Side-chain changes in a nanobody directed at an Mtc1 family protein

The target was a bacterial Mtc1 family protein: MAWTWRFEKSDGTETEPALQPEEFPTQGDAESWIGEYWKELLEGGAAQVTLFEDSTKIYGPMSLQADGA

The starting nanobody, numbered sequentially along its chain, was: QVQLVESGGGLVQAGDSLRVSCAGSGFTFPGKGMGWFRQAPGKEREFVASIDLIENTNYADSVRGRFTISRDNAESMMYLQMNSLKPEDTAVYYCAAQKYYSEDYDSPSSYDYWGQGTQVTVSS

All structures and shifts in binding were computed predictions, and none was checked by experiment.

The first variant, L53T, underperformed the starting sequence by a wide margin in silico. Leu53, in the nanobody's CDR2, had rested against target Glu31 and Met62, whereas the threonine variant could not be docked reliably. A shorter, polar, β-branched side chain may have fitted this site poorly.

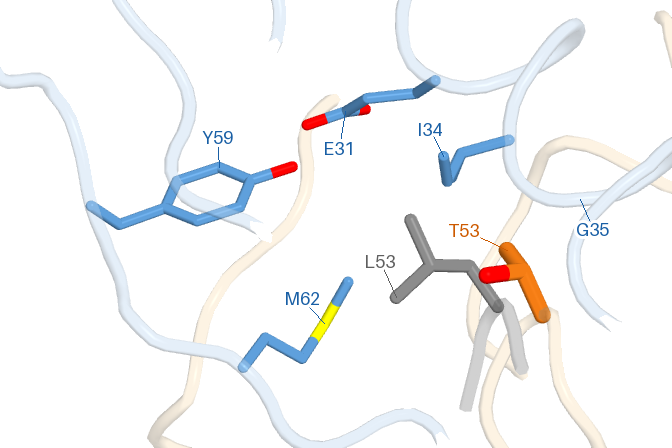
L53T overlaid on the parent pose, with the old side chain gray, the new one orange and target residues, including Glu31 and Met62, blue. In every panel, a dashed line is a polar contact in that particular model; the text follows the consensus of the predictions, so the two can differ.

L53F+I54Y+Y100F also fell far short of the parent sequence in silico. It put aromatic rings in place of binder Leu53 and Ile54, the latter of which had touched target Trp38, Met62 and Leu64, and removed a CDR3 hydroxyl near target Gln27. Crowding in CDR2 was plausible, but no dependable complex emerged to show it.

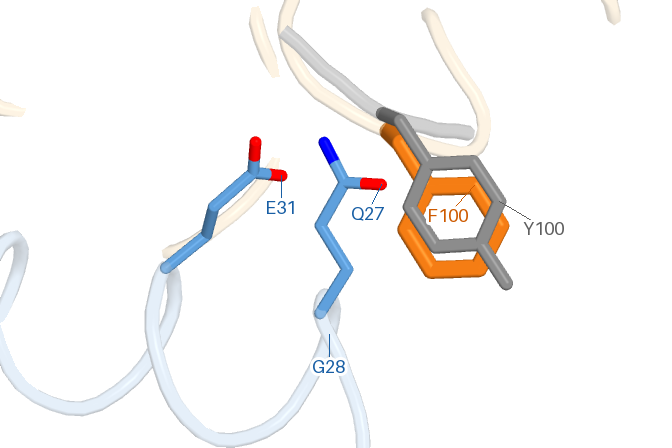
Y100F from the triple variant, overlaid on the parent pose beside target Gln27, Gly28 and Glu31.

Y100F alone matched the parent sequence in silico and was not retained. Phenylalanine kept the tyrosine's packing against target Gln27 and also reached Glu31. The hydroxyl therefore seemed dispensable, which pointed to the CDR2 changes as the likelier cause of the preceding loss.

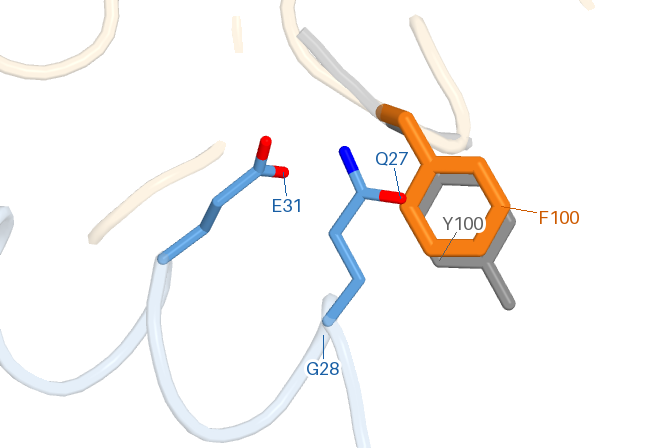
Y100F with target Gln27, Gly28 and Glu31.

G31S+N56F+Y101G underperformed severely in silico. Binder Gly31 in CDR1 and Asn56 in CDR2 had only grazed the target, but Tyr101 in CDR3 had packed against target Tyr59 and Met62 while its backbone hydrogen-bonded to Glu31. Glycine removed that ring and may have loosened the loop, although the variant had no trustworthy pose and no single change could be blamed.

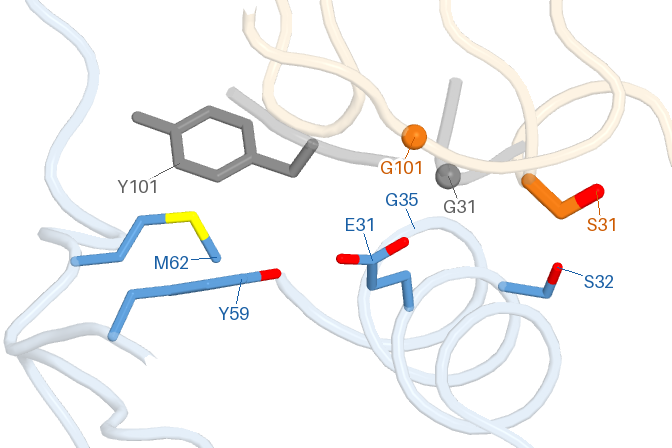
Y101G and G31S with target Glu31, Ser32, Gly35, Tyr59 and Met62.

The parent sequence likewise far outperformed G31F+E55P+Y101E in silico. The changes added bulk beside the target's helix, replaced a CDR2 glutamate lying against target Trp38 with rigid proline, and exchanged the ring of binder Tyr101 for a negative charge near target Glu31. Any of these could have explained why no convincing binding mode was found.

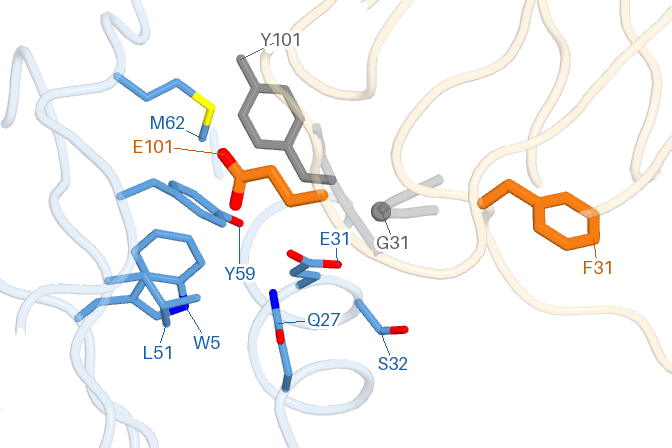
Y101E and G31F overlaid on the parent pose, near target Glu31, Ser32, Tyr59 and Met62.

I54F outperformed the starting sequence in silico and became the parent sequence. In CDR2, phenylalanine preserved the isoleucine's contacts with target Trp38, Met62 and Leu64 and extended to Ile34 in the helix and Val49 in a strand. The larger ring apparently filled this hydrophobic pocket more completely. Nearby, binder Asp52 took over from Leu53 in touching target Met62, and binder Asn56 gained a hydrogen bond to the backbone of target Ser63.

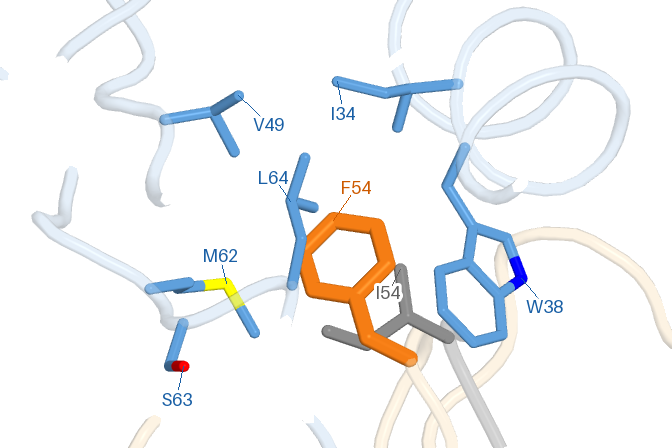
I54F among target Ile34, Trp38, Val49, Met62 and Leu64.

T28H, in CDR1, outperformed the new parent sequence in silico and was carried forward. Threonine had made no lasting contact, whereas histidine reached Ser32 on the target's helix. Binder Leu53 lost its packing against target Glu31 but formed a hydrogen bond from its backbone to target Trp38, and binder Glu55 gained a salt bridge to target Lys39. Part of the benefit may thus have come from a small resettling of the interface.

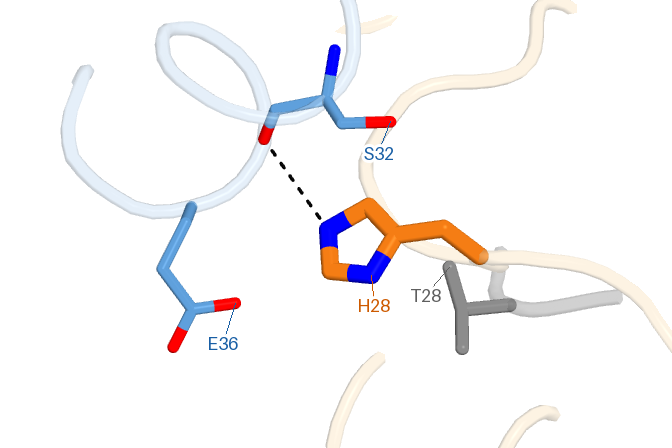
T28H with target Ser32 and Glu36.

With N56H, the nanobody again outperformed its parent sequence in silico, and the change was kept. Histidine maintained the asparagine's hydrogen bond to the backbone of target Ser63, added another to that of Gln65, and packed against Ser63, although binder Asp52 lost contact with target Met62. The imidazole ring, which offers both polar nitrogens and a flat face, seemed well suited to the exposed backbone of this target loop.

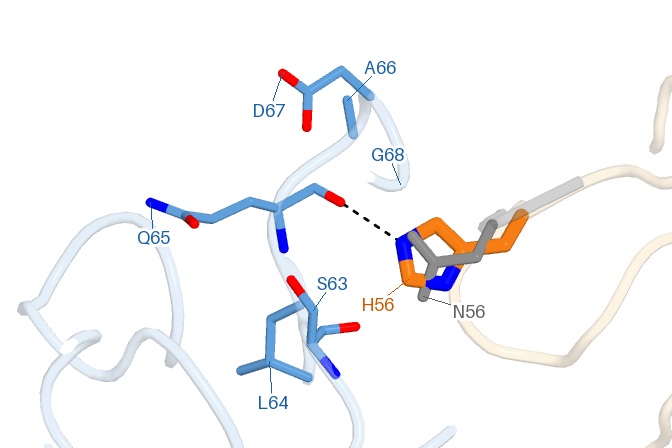
N56H beside the target segment from Ser63 to Gly68.

E55I underperformed sharply in silico. Isoleucine still lay against target Trp38, as the CDR2 glutamate had, but could not form the salt bridge to target Lys39. Since the packing survived, the lost charge pair was the most likely cause.

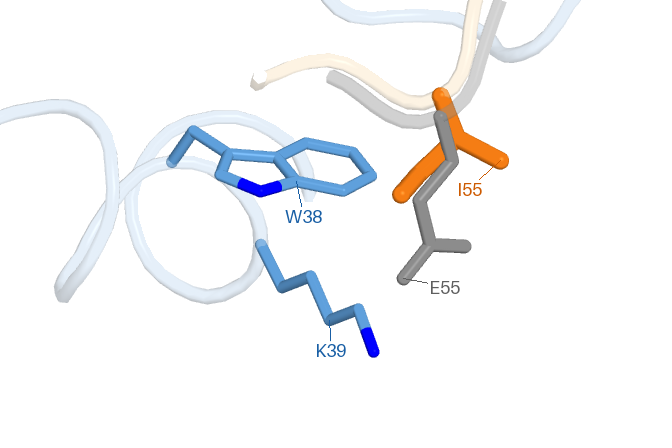
E55I with target Trp38 and Lys39.

E55M+H56V+Y100K also trailed far behind the parent sequence in silico. Methionine could not pair with the charge of target Lys39, valine's side chain could not hydrogen-bond to the target loop, and lysine replaced a ring that by then rested on target Gln27 and Gly28. The placement of the variant was uncertain, and the three effects could not be separated.

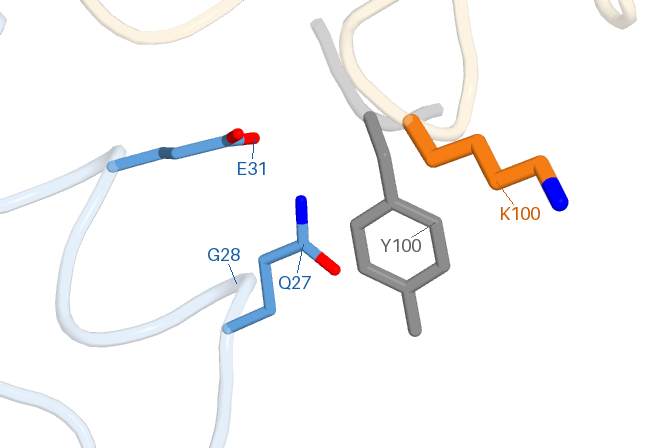
Y100K overlaid on the parent pose beside target Gln27, Gly28 and Glu31.

P30A performed on a par with the parent sequence in silico, so proline stayed. Both residues sat against Gly35 in the target's helix, suggesting that a small nonpolar side chain sufficed at this CDR1 position without the constraint of the proline ring.

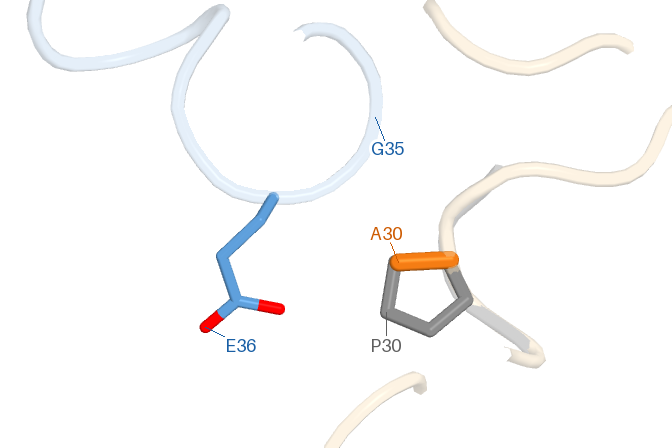
P30A with target Gly35 and Glu36.

At the next position, G31R heavily underperformed in silico. Glycine had only brushed target Glu31, Ser32 and Gly35. Arginine packed against target Ser32, hydrogen-bonded to its backbone and formed a salt bridge with Glu36. However, binder His28 lost its own packing against Ser32, and binder His56 lost its hydrogen bond to target Ser63. Accommodating a long side chain so close to the helix may have cost more than the new contacts returned.

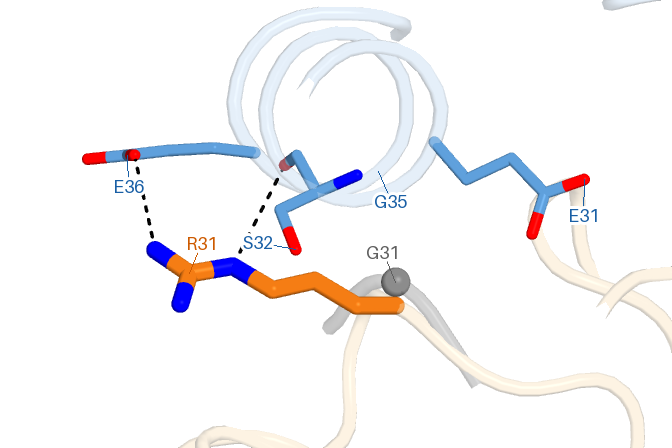
G31R with target Glu31, Ser32, Gly35 and Glu36.

F54Y+K99N+Y100S greatly underperformed the parent sequence in silico and gave no credible complex. Binder Phe54 had occupied the hydrophobic pocket, where a tyrosine hydroxyl might be costly to bury. In CDR3, the variant also lost a lysine at the fringe of target Glu31 and the ring against target Gln27 and Gly28. Both variants containing Tyr54 fared badly, but neither isolated it.

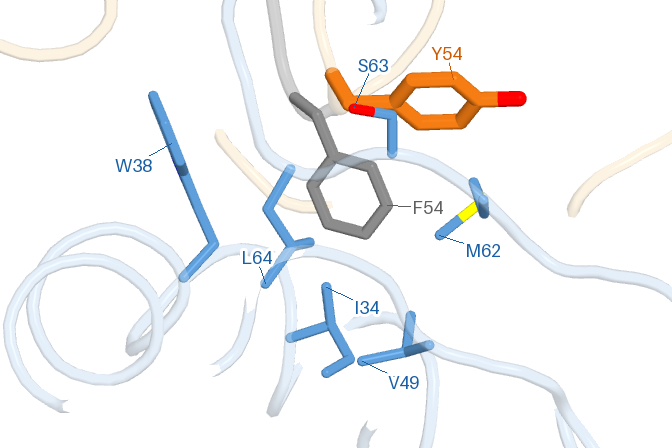
F54Y among target Ile34, Trp38, Val49, Met62 and Leu64.

H28P left performance in silico essentially unchanged and was not adopted. Histidine had packed against target Ser32, which proline scarcely reached. The contacts did not explain this tolerance, which suggested that the earlier gain at this CDR1 position did not rest on that packing alone.

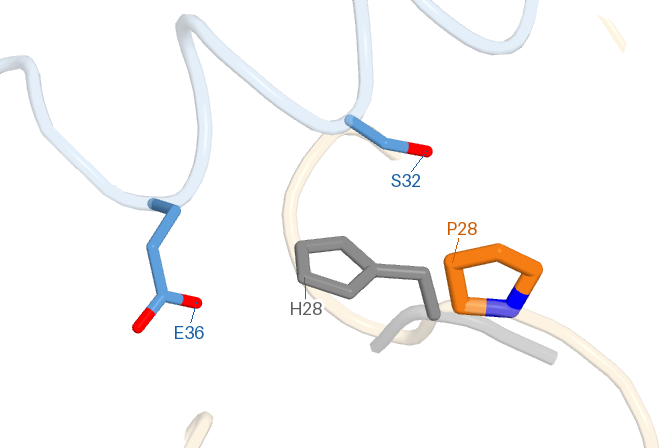
H28P with target Ser32 and Glu36.

P30A+Y100N+Y101H outperformed the parent sequence in silico and replaced it. Binder Ala30 stayed against target Gly35, and His101 reproduced the tyrosine's packing against target Tyr59 and Met62 and its backbone hydrogen bond to Glu31. Binder Asn100 gave up target Gly28, kept Gln27 and added a hydrogen bond to Glu31, whose carboxylate is a natural partner for an amide. As P30A alone had been neutral, the CDR3 changes probably contributed, though neither could be credited individually.

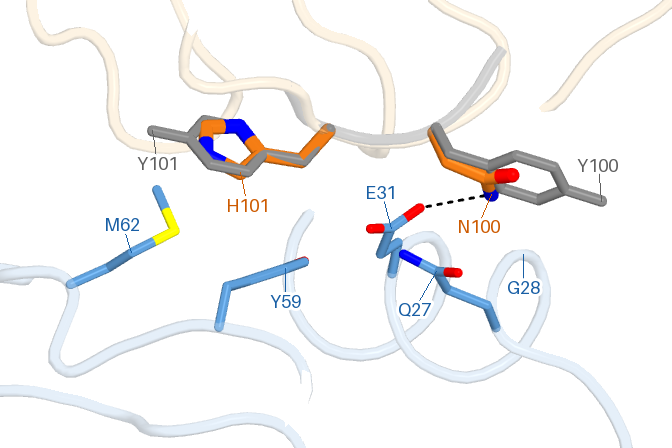
Y101H and Y100N with target Gln27, Gly28, Glu31, Tyr59 and Met62.

The reversion N100Y was level with this parent sequence in silico, and asparagine was retained. Tyrosine kept the contact with target Gln27 but lacked the hydrogen bond to Glu31. That bond was therefore unlikely to explain the preceding gain, leaving binder His101, alone or with Ala30, as the more probable source.

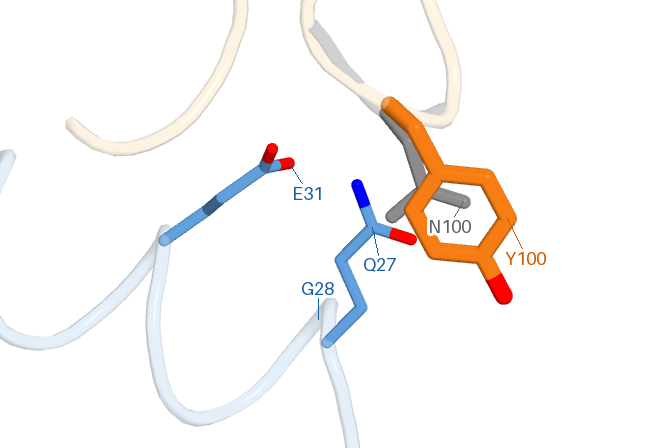
N100Y with target Gln27, Gly28 and Glu31.

H56Y underperformed by a large margin in silico. Histidine had packed against target Ser63 and Asp67 and hydrogen-bonded to the backbone of Gln65. Tyrosine kept these contacts, hydrogen-bonded to Ser63 and spread over target Gln65, Ala66 and Gly68. The contacts did not account for the loss, although the larger ring may have constrained the target's C-terminal tail unfavorably.

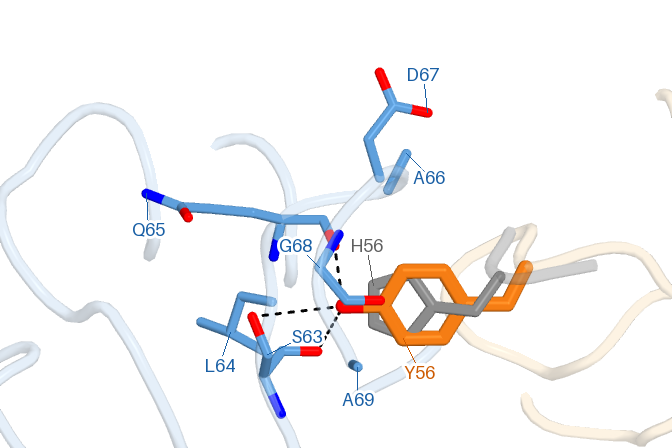
H56Y beside the target segment from Ser63 to Ala69.

The best design carried T28H+P30A+I54F+N56H+Y100N+Y101H, had a confidently modelled interface and far outperformed the starting nanobody in silico: QVQLVESGGGLVQAGDSLRVSCAGSGFHFAGKGMGWFRQAPGKEREFVASIDLFEHTNYADSVRGRFTISRDNAESMMYLQMNSLKPEDTAVYYCAAQKNHSEDYDSPSSYDYWGQGTQVTVSS

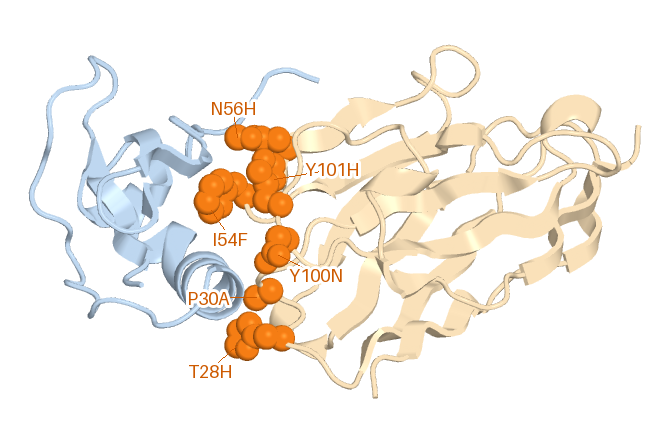
The final complex, with the target pale blue, the binder pale orange and side chains differing from the start as orange spheres.

Taken together, the predictions favored an interface built around CDR2. They preferred phenylalanine at binder position 54, in the pocket formed by target Ile34, Trp38, Val49, Met62 and Leu64. Around it they favored leucine at 53, glutamate at 55 to pair with target Lys39, and histidine at 56 to hydrogen-bond to the backbone of the target loop. Along the target's helix, CDR1 did best with histidine or proline at 28, alanine or proline at 30, and glycine at 31. In CDR3, every well-performing design kept a ring at 101 against target Tyr59 and Met62, with histidine in the best, while position 100 accepted tyrosine, phenylalanine or asparagine.

The predictions disfavored threonine at binder position 53, loss of the charge at 55, arginine at 31 and tyrosine at 56, the last two despite their added contacts. Tyrosine at 54 and removal of the ring at 101 also appeared unfavorable, but were seen only alongside other changes.